# Stepwise design of a nanobody against a Faecalibacterium protein

The target was the twin-arginine translocation signal domain-containing protein from Faecalibacterium.

Target sequence: MKHTPPRKISRRTFLKTGAVAAAVMACAGTLSACWVQPDGNSDIVVTEKIKTIEGVKYTMSVDIITGINFNLNAEAGEGVAAPIFDENKFSVSFYSDKKKGYYIQDAKADSFTFNKENGSCWGRISSSTVENAAGIGFVDSDFTTNDRVEVKYQLAPGKNIIWKIRLESTATTTVR

Starting nanobody, numbered sequentially rather than by an antibody scheme: EVQLVESGGGLVQAGGSLRLSCVASGIIISKNPMAWYRQPPGNERDWVATILGDSTSYADSVKGRFTVSRDNAKNTLYLQMNSLEPEDTATYYCWDNNNHIWGQGTLVTVSS

The two are predicted to dock like this:
Amino acid sequence: MKHTPPRKISRRTFLKTGAVAAAVMACAGTLSACWVQPDGNSDIVVTEKIKTIEGVKYTMSVDIITGINFNLNAEAGEGVAAPIFDENKFSVSFYSDKKKGYYIQDAKADSFTFNKENGSCWGRISSSTVENAAGIGFVDSDFTTNDRVEVKYQLAPGKNIIWKIRLESTATTTVR
Amino acid sequence: EVQLVESGGGLVQAGGSLRLSCVASGIIISKNPMAWYRQPPGNERDWVATILGDSTSYADSVKGRFTVSRDNAKNTLYLQMNSLEPEDTATYYCWDNNNHIWGQGTLVTVSS
Repeated sequence: MKHTPPRKISRRTFLKTGAVAAAVMACAGTLSACWVQPDGNSDIVVTEKIKTIEGVKYTMSVDIITGINFNLNAEAGEGVAAPIFDENKFSVSFYSDKKKGYYIQDAKADSFTFNKENGSCWGRISSSTVENAAGIGFVDSDFTTNDRVEVKYQLAPGKNIIWKIRLESTATTTVR
Repeated sequence: EVQLVESGGGLVQAGGSLRLSCVASGIIISKNPMAWYRQPPGNERDWVATILGDSTSYADSVKGRFTVSRDNAKNTLYLQMNSLEPEDTATYYCWDNNNHIWGQGTLVTVSS
């Protein structure tokens, strides 16, 4: 690992990608889920709900229950520091398979809850914020499990981790 | 089987207080992200509060009046509702974010 550049992964204990002693994460059989970071300006894309990164097991849950919600659960292994997330570095997008495009892109959470003990967080964008931005009503039944929520976290300028997580059938407001 | 069961709803006058309970069975909720939602009559379900570990967040309409808490020994989530207003009338639901399950709800009616 280069120690000369003053730009390090300075998320304190967050996602120690620059300190990956394995340096290269091989993702057997899934190119879109690979944690390969050979240079500093590539985004990391995660499509699995559960992913372990540098000794922290992350579970990303998303739903569109009266808004757009993401819950990022973090379980640090023995001797591994809990991650620290800055709410201002999250952005959220809601992708429509029907439109082949986004209902809302790069929105900031209206509400954010952070568990300082383990680094887990829950971010929420209210239905009114989505309706104002996208022109859609959350009472409409157009959402399906082919749609996805994308949760982006800025690790460094020009470098993001992006969870792209499909909706589950139990994760919508349209079940009435 | 896994269940969330809400209780403690009822009729209360404006300005009054009520405490709702959500008892979990078949799962341990002590570490789960949990939330309270409510559905006013004839309206969609609205978010009320989130609990994540010891951290909590609240909808603006209930901040300062409602408190979410958890008793791990009883495997129970609580919602303390103070200074109730007629606009708080709704069926209140407990949500377990890990298991994606709802309780069956408990009705709160606030009369003026």

All structures and changes in binding described here were computed, not measured.

## Step 1: S55T

Here S55T, in CDR2, was examined, and predicted binding was greatly diminished. The binder's Ser55 had hydrogen-bonded to the backbone of target Phe114, whereas the threonine variant could not be placed reliably on the target. Threonine keeps the hydroxyl and adds only a methyl group, and the contacts did not explain so large a loss.

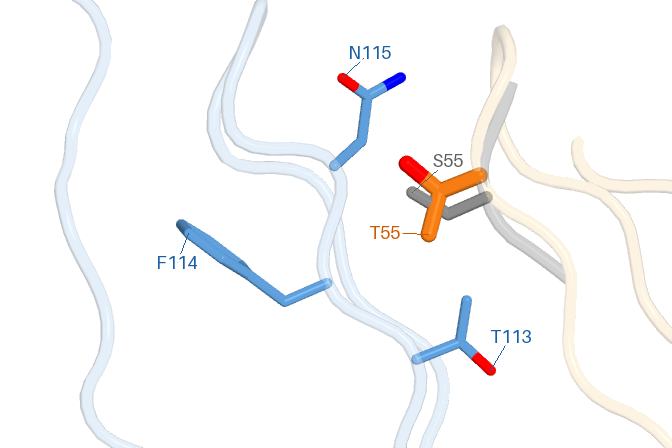
S55T beside target Thr113, Phe114 and Asn115, with the old side chain gray, the new one orange and target residues blue. These views use one predicted model apiece and draw its polar contacts as dashes; the text counts only contacts that most of the models share.

## Step 2: T56F

The binder with T56F roughly matched the incumbent, still the starting design, in predicted binding. Threonine and phenylalanine alike only grazed target Thr113. This CDR2 position probably offered the ring little surface to bury, and the replacement was not kept.

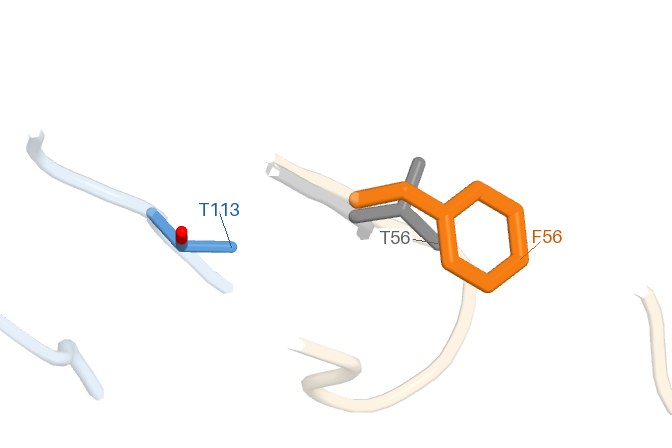
T56F with target Thr113.

## Step 3: K31N/N97F

What was modeled next was K31N/N97F, and it appeared to enhance binding. Position 31, in CDR1, made no lasting contact with either side chain. In CDR3, Asn97 had rested against target Trp122, and Phe97 reached target Asn69 as well. The binder's Trp47 also met Trp122, while its Pro33 and Ala35 lost touch with that residue.

An aromatic ring beside a tryptophan was a plausible source of the gain, but neither replacement was tested alone. Both passed into the new incumbent.

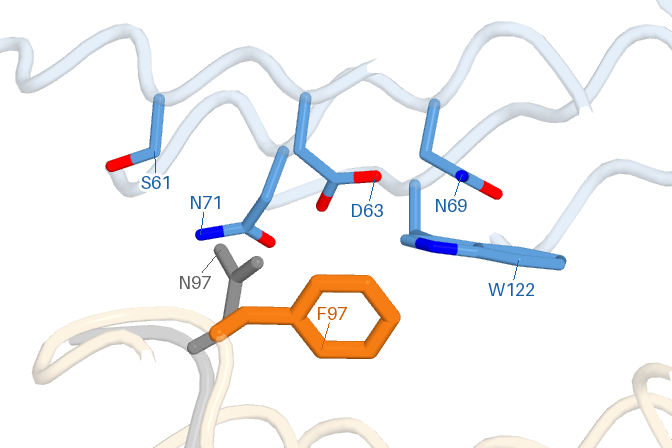
N97F among target Ser61, Asp63, Asn69, Asn71 and Trp122.

## Step 4: G53R

Variant G53R led to a large loss of predicted affinity. Gly53, in CDR2, had lain just within reach of target Asn115, and with arginine no dependable binding arrangement emerged. The loop may have needed the small size of glycine, or the backbone angles it permits.

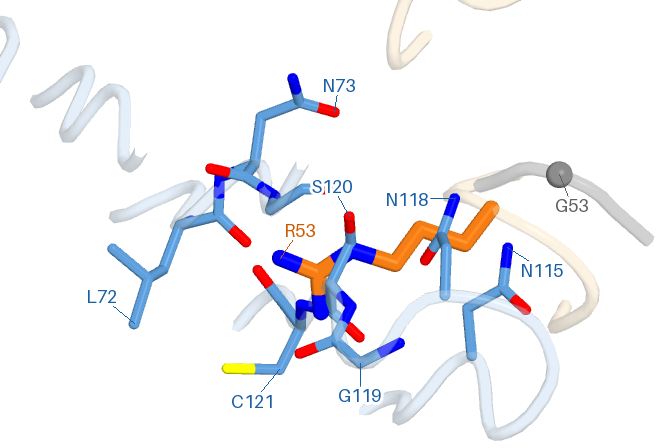
G53R laid onto the earlier design's pose, near target Asn73, Asn115, Asn118 and Ser120.

## Step 5: T50F/S57N

What T50F/S57N did to modeled binding was weaken it severely. In CDR2, Thr50 had leaned on target Trp122, and Phe50 added Thr113. Ser57 had brushed target Ser111, Phe112, Thr113 and Trp122, while Asn57 hydrogen-bonded to the Phe112 backbone.

Elsewhere, the binder's Ser55 lost its bond to target Phe114, and its His100 no longer lay against target Thr170. The larger side chains may have displaced the loop, so that new contacts came at the expense of existing ones. Their separate effects were unknown.

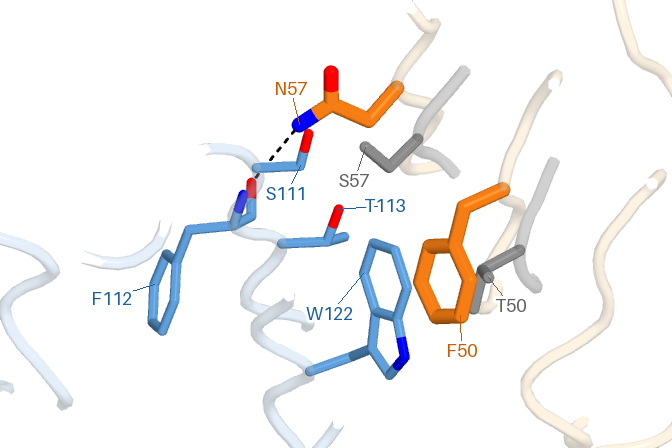
T50F/S57N with target Ser111, Phe112, Thr113 and Trp122.

## Step 6: S57G/N98V

Here S57G/N98V was examined, and predicted binding fell steeply. The binder's Ser57 had made only light contacts, as had its CDR3 residue Asn98, near target Ser61 and Asn71. With both polar side chains replaced, the model settled on no trustworthy complex. Either replacement, or both, could have been responsible.

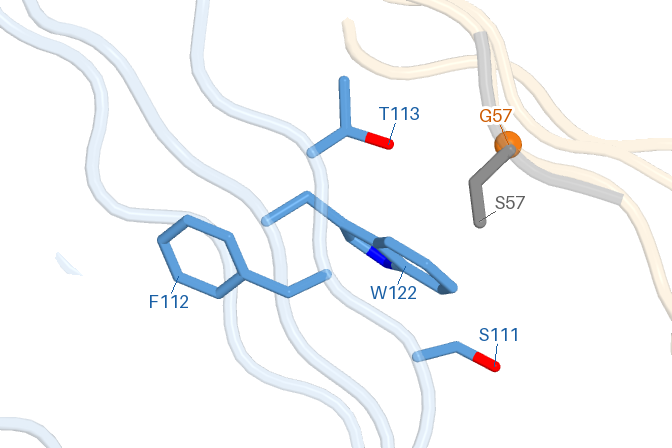
S57G laid onto the earlier design's pose, beside target Ser111, Phe112, Thr113 and Trp122.

## Step 7: N98W

The binder with N98W was predicted to underperform the incumbent by a wide margin, and its placement was again uncertain. This time the loss belonged to position 98 alone. The polar patch at target Ser61 and Asn71 seemed to suit a small amide better than a hydrophobic group, a reading also consistent with the valine variant.

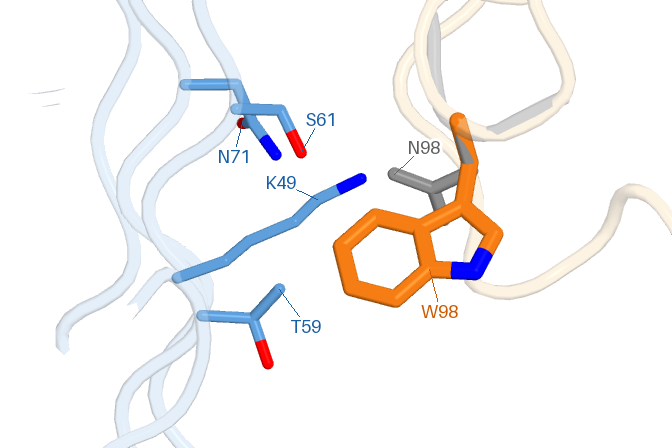
N98W laid onto the earlier design's pose, near target Lys49, Thr59, Ser61 and Asn71.

## Step 8: G53N

What was modeled in this case was G53N, and it appeared to impair binding greatly. The binder's Asn53 skimmed target Asn115, as glycine had, and also Asn118. These faint contacts did not account for the loss. Since both a long, charged side chain and a short, neutral one had fared badly, the CDR2 backbone probably depended on glycine here.

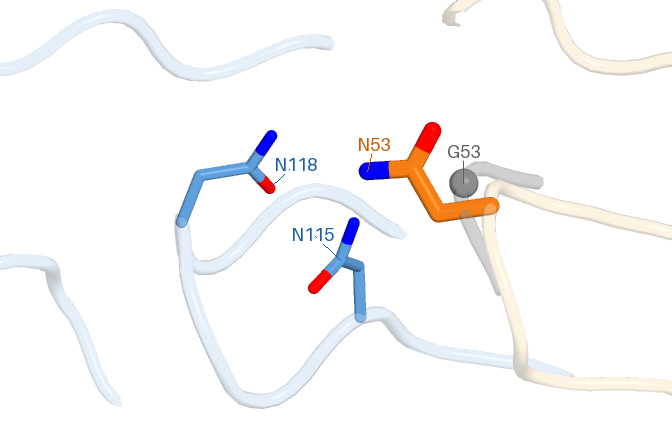
G53N with target Asn115 and Asn118.

## Step 9: W95Y

Variant W95Y gave a gain in predicted affinity. In CDR3, Trp95 had covered target Ile65, and Tyr95 preserved that contact while hydrogen-bonding to target Asp63. The binder's Pro33 regained target Trp122 and its Phe97 reached Val62, although its His100 lost a hydrogen bond to Thr170.

A smaller ring with a polar tip may have fitted better where hydrophobic and acidic residues sat together. The variant became the incumbent.

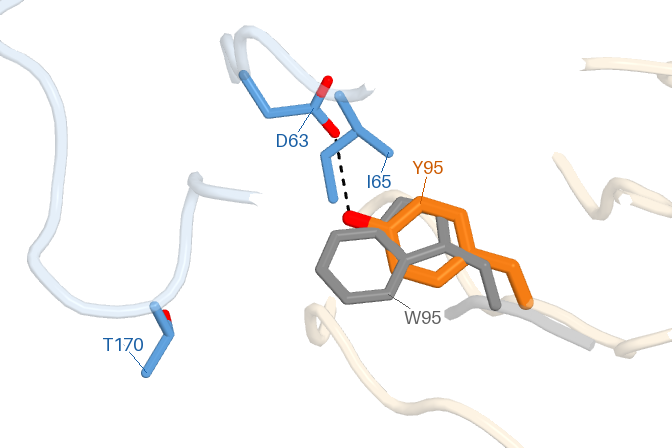
W95Y with target Asp63, Ile65 and Thr170.

## Step 10: P33T

What P33T did to modeled binding was strengthen it. Pro33, in CDR1, had sat against target Asn71 and Trp122. Thr33 stayed against the tryptophan and hydrogen-bonded to Asn71, which a proline side chain cannot do.

The binder's framework Arg45 gained a backbone hydrogen bond with target Thr66 and a contact with Val175, and its Ser55 settled against Phe114. Meanwhile, its Tyr95 lost the bond to target Asp63, and its Phe97 left Ser61 and Val62. The benefit may therefore have come from a broader reseating as much as from the new hydroxyl. P33T was carried forward.

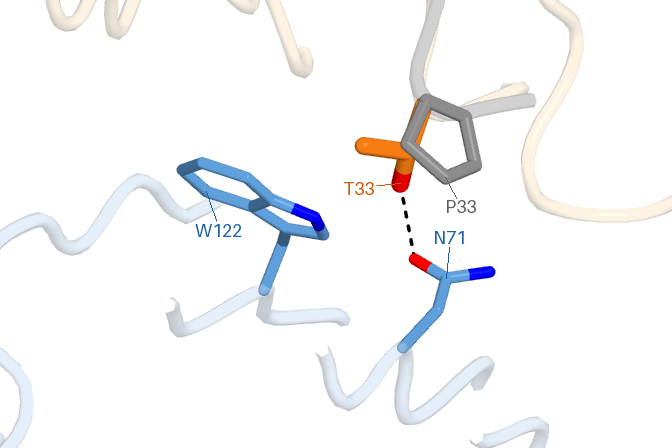
P33T with target Asn71 and Trp122.

## Step 11: F97Y

Here F97Y was examined, and predicted binding was essentially unaffected. The binder's Tyr97 kept the phenylalanine's contacts with target Asn69, Asn71 and Trp122 and added a hydrogen bond to Trp122. Such a bond may only repay the cost of stripping water from its partners. The incumbent retained Phe97.

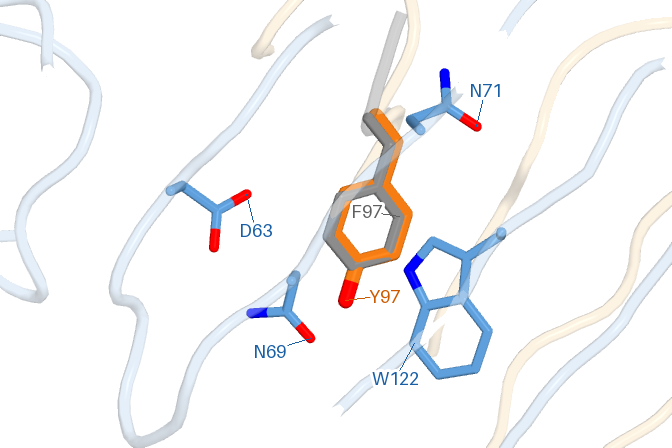
F97Y among target Asp63, Asn69, Asn71 and Trp122.

## Step 12: F97H

The binder with F97H was computed to bind about as well as the incumbent and was not adopted. His97 held the same target neighbors as phenylalanine and hydrogen-bonded to Asp63, while the backbone bond between binder Arg45 and target Thr66 disappeared. What seemed to matter at position 97 was a flat ring, more than its polarity.

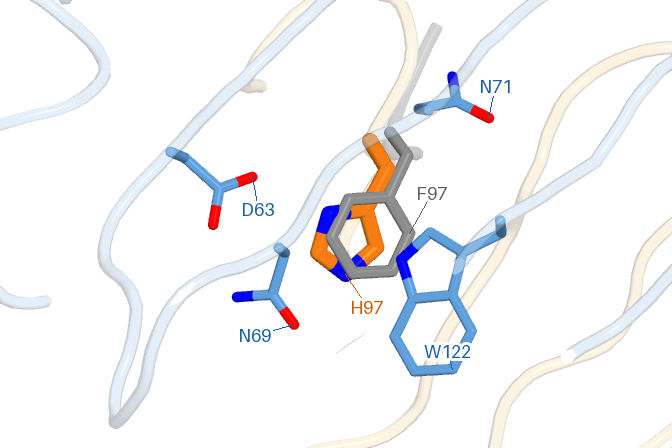
F97H among target Asp63, Asn69, Asn71 and Trp122.

## Step 13: L52Y/F97Y

What was modeled here was L52Y/F97Y, and it appeared to impair binding. Leu52, in CDR2, had nestled among target Thr113, Phe114, Asn115, Ser120 and Cys121. Tyr52 touched and hydrogen-bonded to Asn118 but gave up Thr113, Phe114 and Cys121. The binder's Tyr97 added target Asp63 to that position's usual contacts.

Because F97Y alone had been neutral, L52Y was the likelier cause. Its ring may have been too long for the space leucine filled.

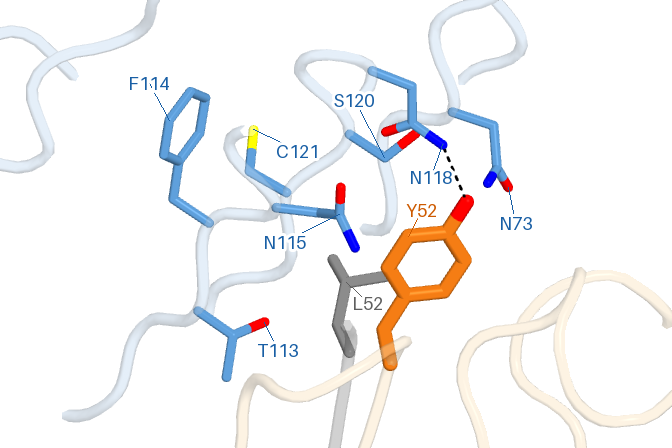
L52Y with target Thr113, Phe114, Asn115, Asn118, Ser120 and Cys121.

## Step 14: L52F

Variant L52F brought a loss of predicted affinity. The binder's Phe52 reached target Trp122 but let go of Phe114 and Asn115. Its Ser55 traded the bond to the target's Phe114 backbone for one to Asn115, and its Arg45 lost the bond to Thr66. Removing the tyrosine hydroxyl had not solved the problem, which suggested that this site preferred leucine's branched shape to a rigid ring.

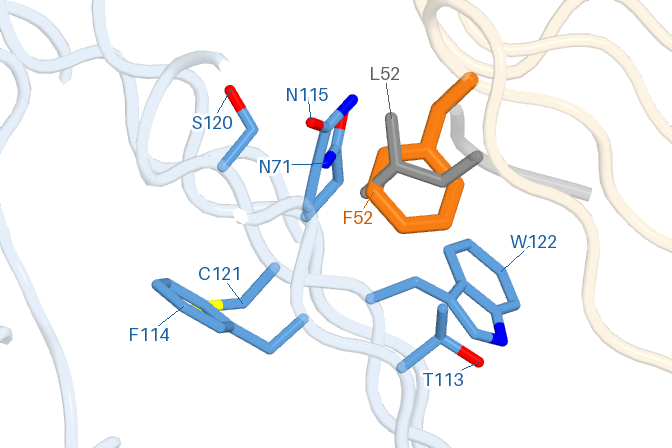
L52F with target Thr113, Phe114, Asn115, Ser120, Cys121 and Trp122.

## Step 15: T33V/H100R

What T33V/H100R did to modeled binding was leave it about as it was. The binder's Val33 lay against target Asn71 and Trp122 without threonine's hydrogen bond. In CDR3, His100 had only grazed target Ser61, Glu168 and Thr170, whereas Arg100 formed a salt bridge with Glu168 and a hydrogen bond to the Val62 backbone.

The binder's Phe97, however, lost target Trp122. Gains and losses may have canceled, or both replacements may have been neutral. Neither was kept.

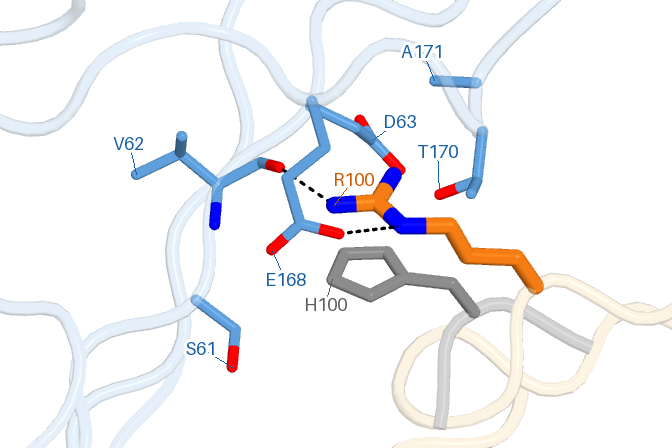
H100R near target Ser61, Val62, Asp63, Glu168 and Thr170.

## Step 16: Y95G

Here Y95G was examined, and predicted binding was largely unchanged. The binder's Gly95 made no persistent contact, and target Ile65 lost binder Tyr37 and Trp102 along with the tyrosine ring. Instead, framework Tyr37 and Arg45 settled against target Thr66, and framework Glu44 against Thr173. That shift may have compensated, so the ring at position 95 appeared dispensable. The incumbent nevertheless kept it.

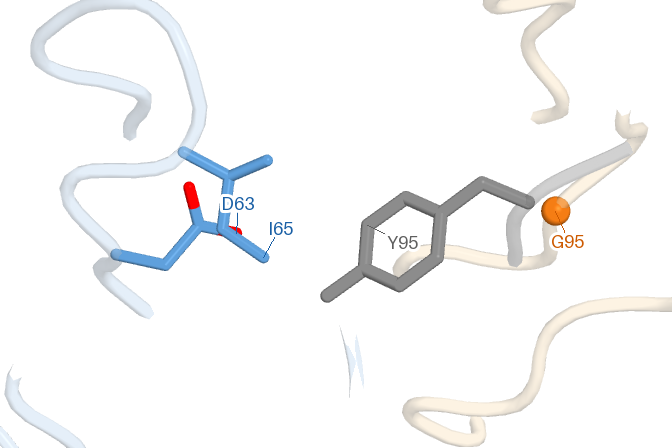
Y95G with target Asp63 and Ile65.

## Step 17: S55V

The binder with S55V matched the incumbent in predicted binding and did not replace it. Like serine, Val55 lay against target Thr113 and Phe114, but it could not hydrogen-bond to the Phe114 backbone. That bond was evidently not essential in this design. Valine resembles threonine in shape, so branching alone was an unlikely explanation for the S55T result, although that step had used the starting design.

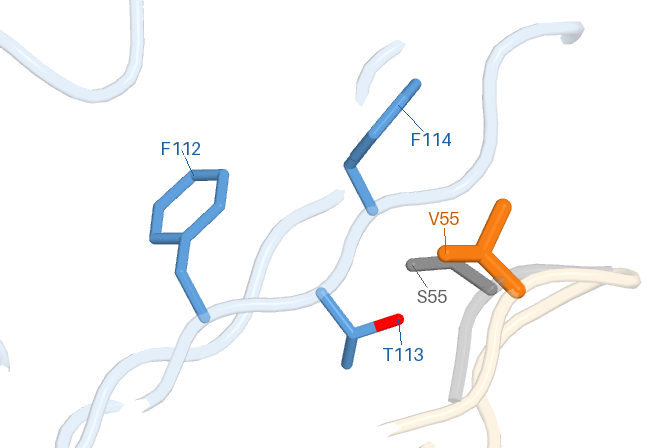
S55V with target Phe112, Thr113 and Phe114.

## Step 18: T50G/Y95N

What was modeled in this step was T50G/Y95N, and it appeared to impair binding severely. The binder's Gly50 scarcely reached target Trp122, which threonine had supported, and its Asn95 had no stable contact. Binder Tyr37 again moved from target Ile65 to Thr66, and binder Ser55 lost Thr113.

Since position 95 had tolerated glycine, the loss of Thr50 was the stronger suspect. Neither replacement was tested alone, however, and asparagine could have carried its own cost.

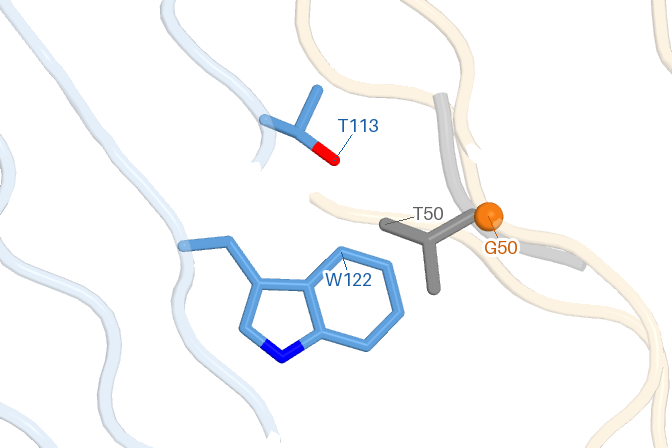
T50G with target Thr113 and Trp122.

## The final design

The best design overall was the incumbent from step 10, carrying K31N/P33T/W95Y/N97F. It was predicted to bind far better than the starting nanobody, with a confidently modeled interface.

Final sequence: EVQLVESGGGLVQAGGSLRLSCVASGIIISNNTMAWYRQPPGNERDWVATILGDSTSYADSVKGRFTVSRDNAKNTLYLQMNSLEPEDTATYYCYDFNNHIWGQGTLVTVSS

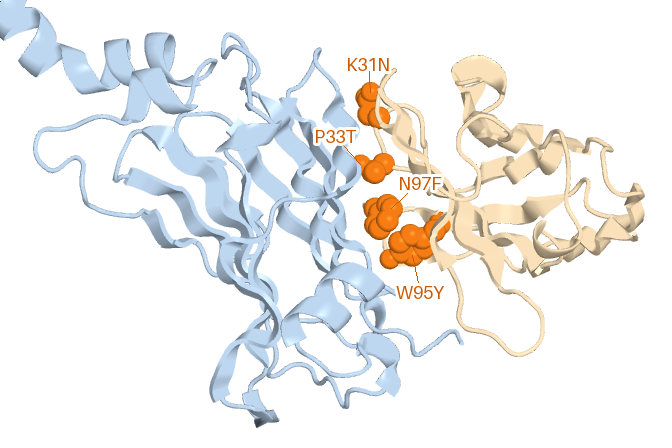
The whole final complex, with the target pale blue, the binder pale orange and the side chains that differ from the start as orange spheres.

## What the predictions favored

The interface centered on target Trp122, surrounded by binder Thr33, Trp47, Thr50 and Phe97. The predictions favored a ring at binder position 97, where phenylalanine, tyrosine and histidine were comparable, and threonine over proline at 33. They also favored the binder's Leu52 against the target's Thr113 to Asn115 stretch, Gly53 beside it, and Asn98, which in the final model hydrogen-bonded to target Asn71 and Asn73.

A second patch set binder Tyr37, Tyr95 and Trp102 against target Ile65. Tyrosine was preferred to tryptophan at 95, although glycine was tolerated. The framework also joined binder Glu44 to target Arg176 by a salt bridge, and binder Arg45 to target Thr66 and Val175. Of the framework residues named here, none was varied, so their importance rested on contacts alone.

The predictions argued against aromatic rings at binder position 52, side chains at 53, tryptophan at 98 and, in the starting design, threonine at 55. Thr50 and Ser57 seemed best left alone, though they were changed only in paired replacements. Extra hydrogen bonds or a salt bridge did not reliably improve predicted binding, and a close fit that preserved neighboring contacts appeared to matter more.